Designing a minibinder against a PTS sugar transporter subunit

A histidine on a beta strand marked the binding site on PTS sugar transporter subunit IIA from Zoogloea, among loops and helices bearing both nonpolar and positively charged side chains. The structures and binding effects described here were a computer model's plausible estimates, and none was measured.

Target sequence: MISIADILLPEDILLDLDVSGATALFDQVGQVMQRWHGLPRAVVADALAQREAFGSTALGQGVAIPHGRVKGLQLTHAAYVRPRRPLPFQAPDDKPVSDFIVLLVPERATNSHLGILAGVCGLFTDPHFREALHACNDPYAIQALFRTRLAAAA

Starting binder: ERERRREERELRRREEREFVENIIKKLELWFEPEPAEADDEEERKELEGVKEAFLQSFREQFRALERLQ

The 69-residue binder met the target with two helices and the loop between them. Each mutant was made from the best design so far, the incumbent, and compared with it.

The first mutant changed the binder's glutamate 34 to leucine, at a loop position with no steady target contact. Predicted binding was unchanged. The leucine reached the target's Leu114 and binder Glu37 paired with target Arg69, but binder Leu27 lost target Ala118. The starting design remained the incumbent.

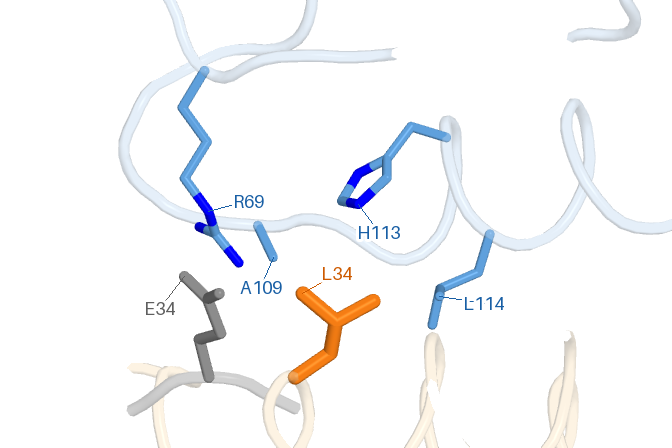
Glutamate 34 to leucine near target Arg69, His113 and Leu114, with the old side chain gray, the new one orange and target residues blue. Only one of the repeated predictions is pictured each time, with dashes for its possible hydrogen bonds; some don't hold up in repeat predictions, and the text doesn't count them.

In the first helix, phenylalanine 31 to leucine replaced a ring lying against the target's Leu114 and Ala118. Predicted affinity stayed about level, and the substitution was not kept. Leucine still reached Leu114, suggesting that a smaller nonpolar group sufficed.

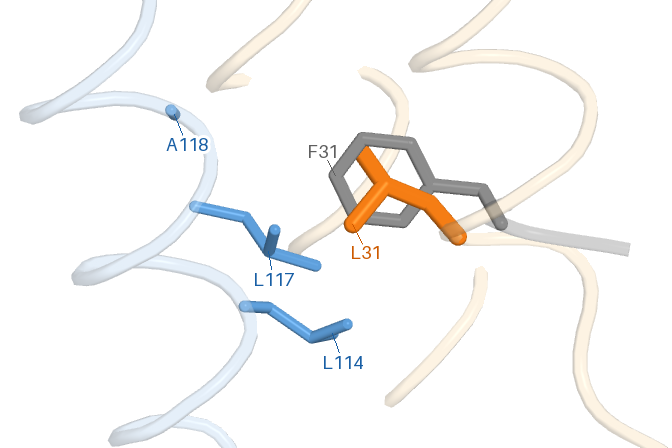
Phenylalanine 31 to leucine, beside target Leu114, Leu117 and Ala118.

Phenylalanine 19 to alanine removed a ring that rested on the target's Leu59, Gly60, Gln61 and Phe124. This mutant was a far poorer predicted binder, with no reliable placement on the target. A methyl group presumably could not cover the surface that the ring had buried.

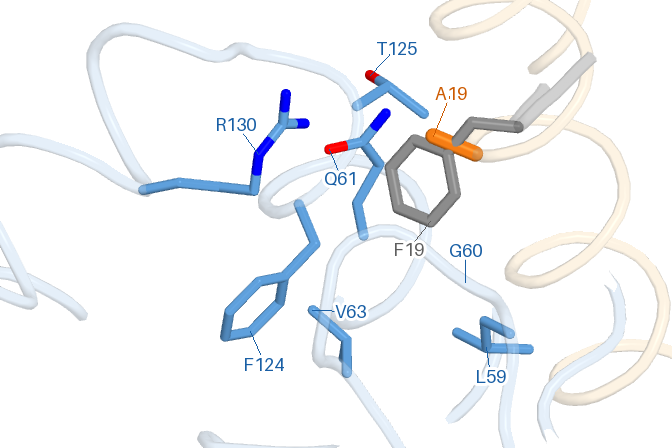
Phenylalanine 19 to alanine, laid onto the earlier pose beside target Leu59, Gly60, Gln61 and Phe124.

Leucine 27 to glutamine was combined with phenylalanine 31 to leucine. Leu27 had touched the target's Ala118 and Cys121, and Phe31 its Leu114 and Ala118. Predicted binding was reduced, and the docking became uncertain. Since Leu31 alone had been tolerated, the likelier cause was a polar amide on a nonpolar patch.

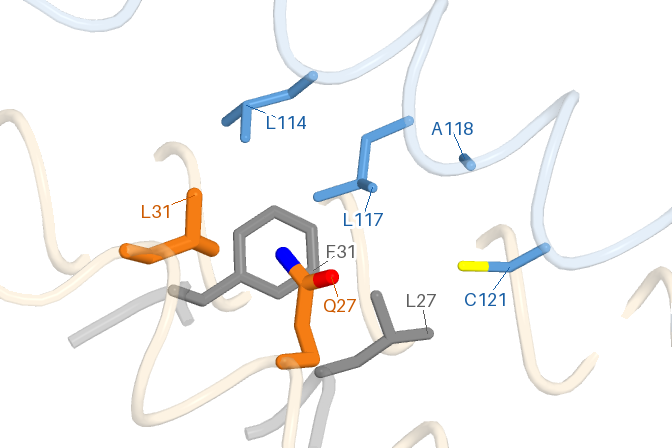
Leucine 27 to glutamine and phenylalanine 31 to leucine, near target Leu114, Ala118 and Cys121.

Glutamate 16 to phenylalanine, replacing the salt-bridge partner of the target's Arg130, came with phenylalanine 19 to tyrosine, beside target Leu59 and Phe124. Predicted affinity was lower, and no dependable arrangement emerged. Either the lost charge pair or a hydroxyl in a snug site could have been responsible.

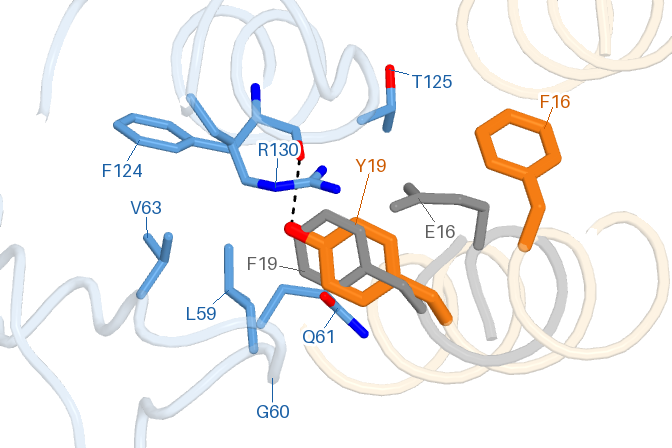
Glutamate 16 to phenylalanine and phenylalanine 19 to tyrosine, near target Leu59, Phe124 and Arg130.

Aspartate 39 to glutamate lengthened a loop side chain that formed a salt bridge with the target's Arg108. Predicted binding hardly moved, and the incumbent stood. The glutamate had no lasting partner, so the bridge had probably contributed little.

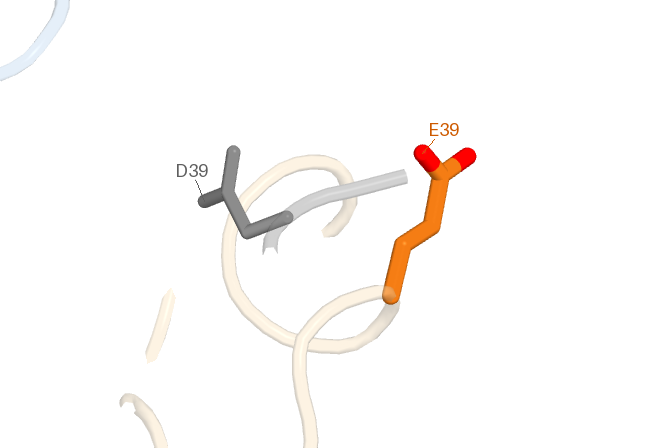
Aspartate 39 to glutamate, with no target residue close enough to draw.

Another mutant joined tryptophan 30 to asparagine with glutamate 43 to valine. The tryptophan had nestled among the target's Thr57, Leu59, Ile65, His67 and Leu117, whereas the glutamate only grazed target Thr110. The mutant was predicted to bind more weakly, in a doubtful position. Losing the broad indole ring seemed the likelier cause, although neither substitution was tested alone.

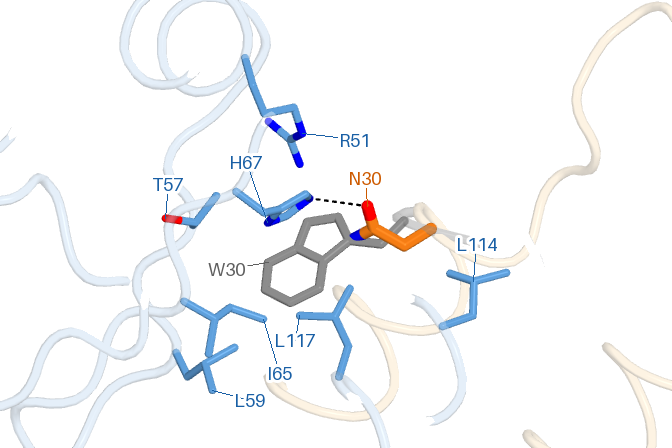
Tryptophan 30 to asparagine, among target Thr57, Leu59, Ile65, His67 and Leu117.

Glutamate 37 to glycine altered a loop residue whose backbone hydrogen-bonded to the target's Arg108. Predicted affinity was much the same, and the glycine was not adopted. It made no persistent contact, implying that this bond too was dispensable.

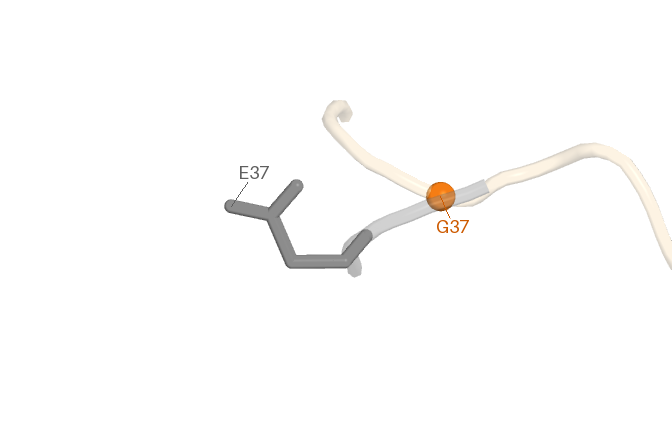
Glutamate 37 to glycine, with no target residue within drawing range.

Phenylalanine 19 to alanine, beside the target's Leu59 and Phe124, returned with leucine 47 to glutamine, which replaced a second-helix contact with target Asn111. Predicted binding was greatly reduced, and the binder could not be placed with confidence. Ala19 alone had done similar damage, so little could be learned about Gln47.

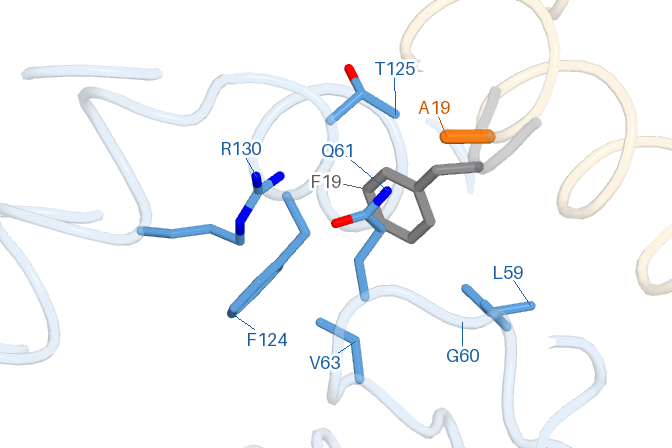
Phenylalanine 19 to alanine, near target Leu59, Gly60, Gln61 and Phe124.

Glutamate 15 to tryptophan was paired with tryptophan 30 to tyrosine. Glu15 had formed a salt bridge with the target's Lys95, and Trp30 had occupied the site by target His67. The pair was predicted to diminish binding sharply and gave no trustworthy pose. Tyrosine may have fitted poorly, or the new tryptophan may have interfered.

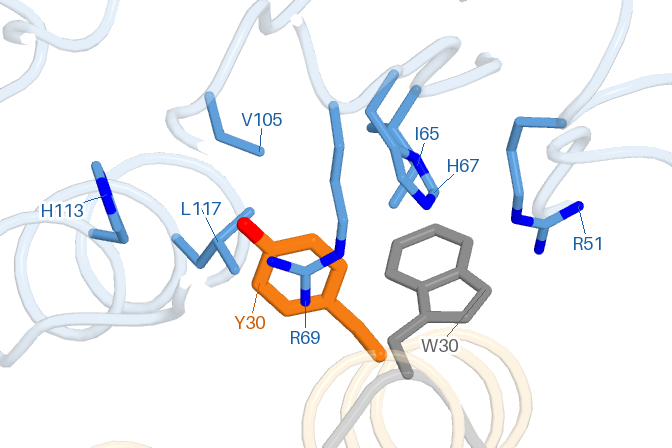
Tryptophan 30 to tyrosine, near target Ile65, His67 and Leu117.

Phenylalanine 54 to tyrosine added a hydroxyl to a second-helix ring touching the target's Met1, Gly115 and Ala118. Predicted affinity was higher, and this mutant became the incumbent. The ring kept Gly115 and Ala118 but exchanged Met1 for Leu114. Binder Asn22 gained a hydrogen bond to the backbone of target Leu59, and binder Gln61 met target Thr125, although binder Leu27 left Ala118. The hydroxyl had no evident partner, so the benefit may have come from a reseating of the helices.

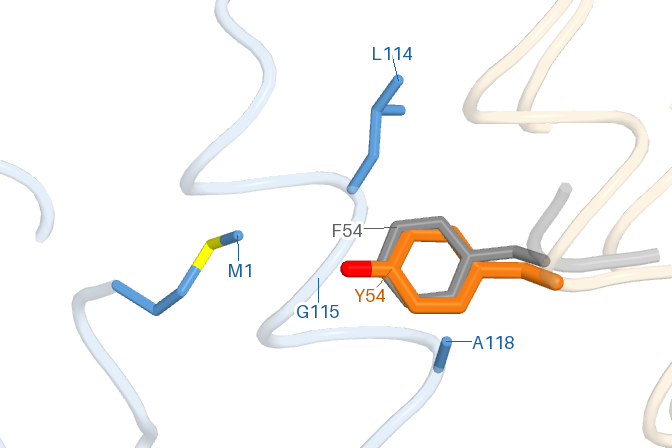
Phenylalanine 54 to tyrosine, beside target Met1, Leu114, Gly115 and Ala118.

On this background, tryptophan 30 to alanine and leucine 47 to glutamine replaced the residues lying against the target's His67 and Asn111, respectively. The result was a poorer predicted binder. Ala30 only brushed target His67, Leu114 and Leu117, and Gln47 held no steady contact. The binder shifted, and its Phe31 moved from Leu114 to His67, perhaps partly filling the tryptophan's space.

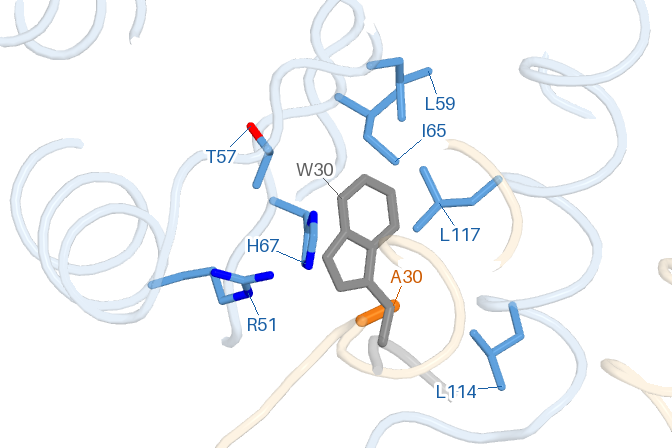
Tryptophan 30 to alanine, among target Ile65, His67, Leu114 and Leu117.

Phenylalanine 31 to leucine was tried again, now that the ring rested on the target's Leu114 alone. Predicted binding was unchanged, and Phe31 stayed. Leucine touched target Leu114 and Leu117, again suggesting that aromaticity was unnecessary here.

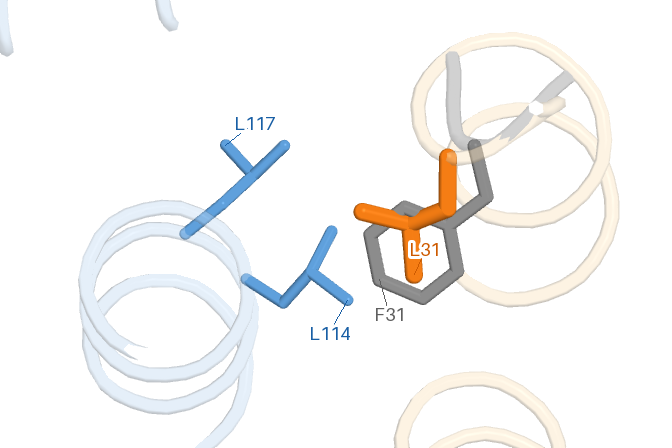
Phenylalanine 31 to leucine, beside target Leu114 and Leu117.

Leucine 47 to lysine put a charge where the binder leaned on the target's Asn111. This substitution was predicted to diminish binding. Lysine merely skimmed target Ala109 and Asn111, and the new contacts of binder Asn22 and Gln61 disappeared. Together with the glutamine mutants, this suggested that a compact nonpolar side chain seated the helix better.

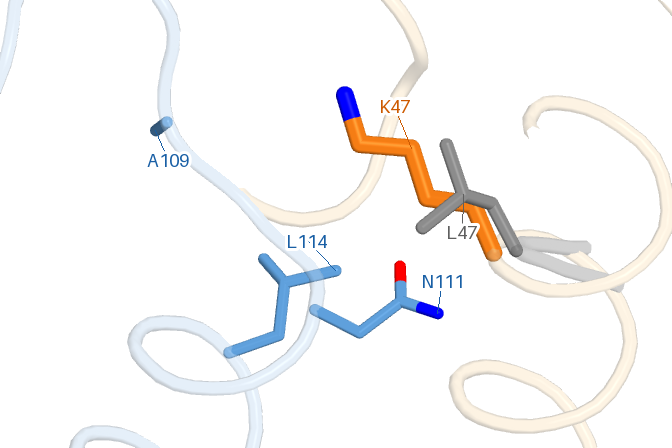
Leucine 47 to lysine, near target Ala109, Asn111 and Leu114.

Glutamate 16 to histidine and glutamate 37 to aspartate changed residues that formed salt bridges with the target's Arg130 and Arg69, respectively. Predicted affinity was lower. Asp37 kept its bridge and added a hydrogen bond to the backbone of target Ala109, but His16 lay against target Thr125 without pairing with Arg130. Binder Glu15, Asn22 and Gln61 also lost polar contacts. Because position 37 had earlier tolerated glycine, suspicion fell on the loss of Glu16.

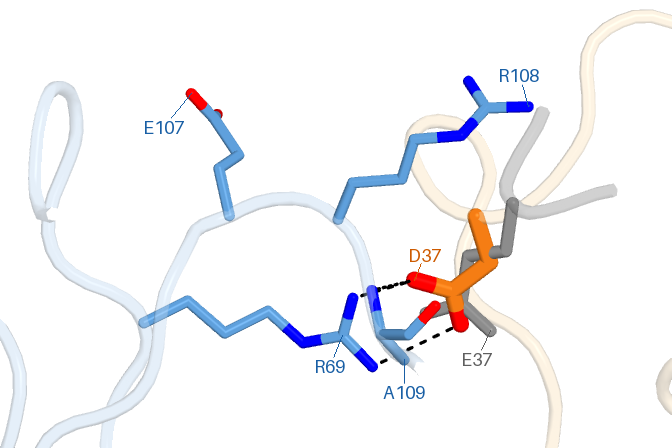
Glutamate 37 to aspartate, near target Arg69, Arg108 and Ala109.

Proline 33 to glutamate and glutamate 34 to leucine altered the end of the first helix and the start of the loop, where neither old residue touched the target steadily. Predicted binding was improved, and both passed into the new incumbent. Glu33 formed a salt bridge with the target's Arg51, Leu34 met target Leu114, and binder Leu27 and Phe58 reached target Leu117 and Thr125, respectively. Leu34 alone had been neutral in the starting design, which pointed to the new charge pair or the removal of proline, possibly acting together with the leucine.

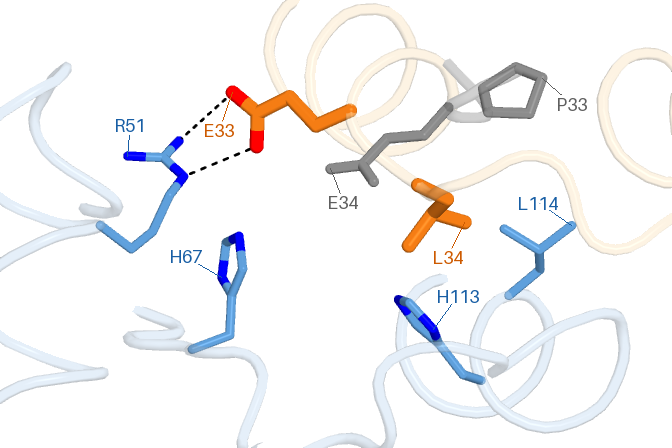
Proline 33 to glutamate and glutamate 34 to leucine, near target Arg51, His67 and Leu114.

In the second helix, valine 50 to leucine accompanied serine 57 to glycine. The valine had only grazed the target's Asn111 and Leu114, and the serine had no regular contact. This mutant was predicted to bind more tightly and became the incumbent. Leu50 settled against Asn111, while Gly57 made no steady contact. The longer side chain may have closed a gap, but its effect was not separated from that of the glycine.

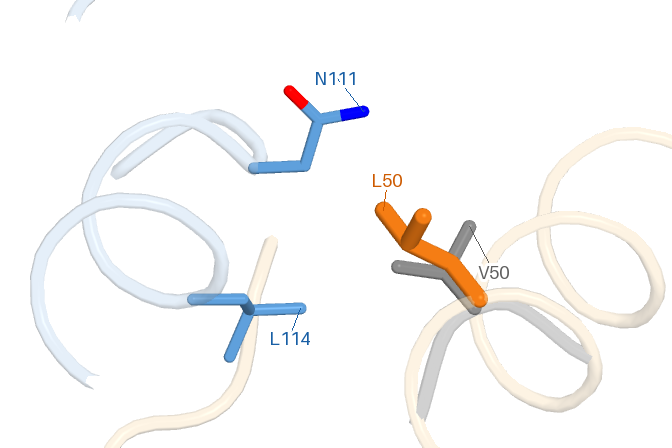
Valine 50 to leucine, beside target Asn111 and Leu114.

Glutamate 15 to arginine reversed the charge paired with the target's Lys95, and valine 20 to leucine enlarged a residue resting on target Thr125. Predicted affinity was essentially unchanged, and neither was retained. Arg15 stood near the like-charged lysine, and Leu20 scarcely reached Thr125. The Lys95 bridge may have mattered little, or a new backbone hydrogen bond between binder Pro35 and target Ala109 may have compensated.

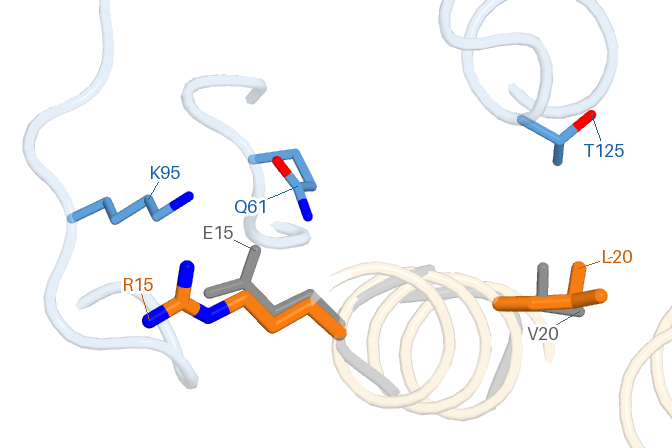
Glutamate 15 to arginine and valine 20 to leucine, near target Lys95 and Thr125.

The best design overall carried Glu33, Leu34, Leu50, Tyr54 and Gly57. It was a far better predicted binder than the starting design, with a confidently modelled interface.

Final binder: ERERRREERELRRREEREFVENIIKKLELWFEELPAEADDEEERKELEGLKEAYLQGFREQFRALERLQ

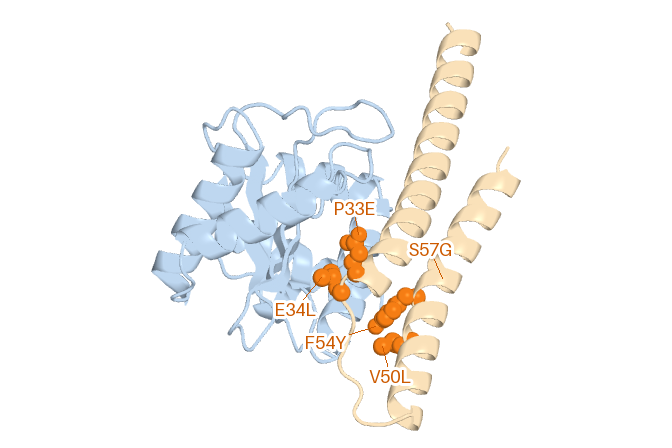
The final complex, with the target pale blue, the binder pale orange and the substituted side chains as orange spheres.

The predictions favored a nonpolar core on the binder's first helix: phenylalanine at 19 against the target's Leu59 and Phe124, leucine at 27 against its Leu117 and Cys121, and tryptophan at 30 beside its His67. Position 31 accepted either phenylalanine or leucine. On the second helix they favored tyrosine at 54 over target Gly115 and Ala118, and leucine at 47, and probably at 50, against target Asn111. Around the core, glutamates at 16 and 33 appeared to suit target Arg130 and Arg51, whereas binder positions 15, 37 and 39 seemed more forgiving. They argued against alanine at 19 and lysine at 47 and, on the evidence of combined substitutions, against replacing Trp30, making position 27 polar or removing the charge at 16.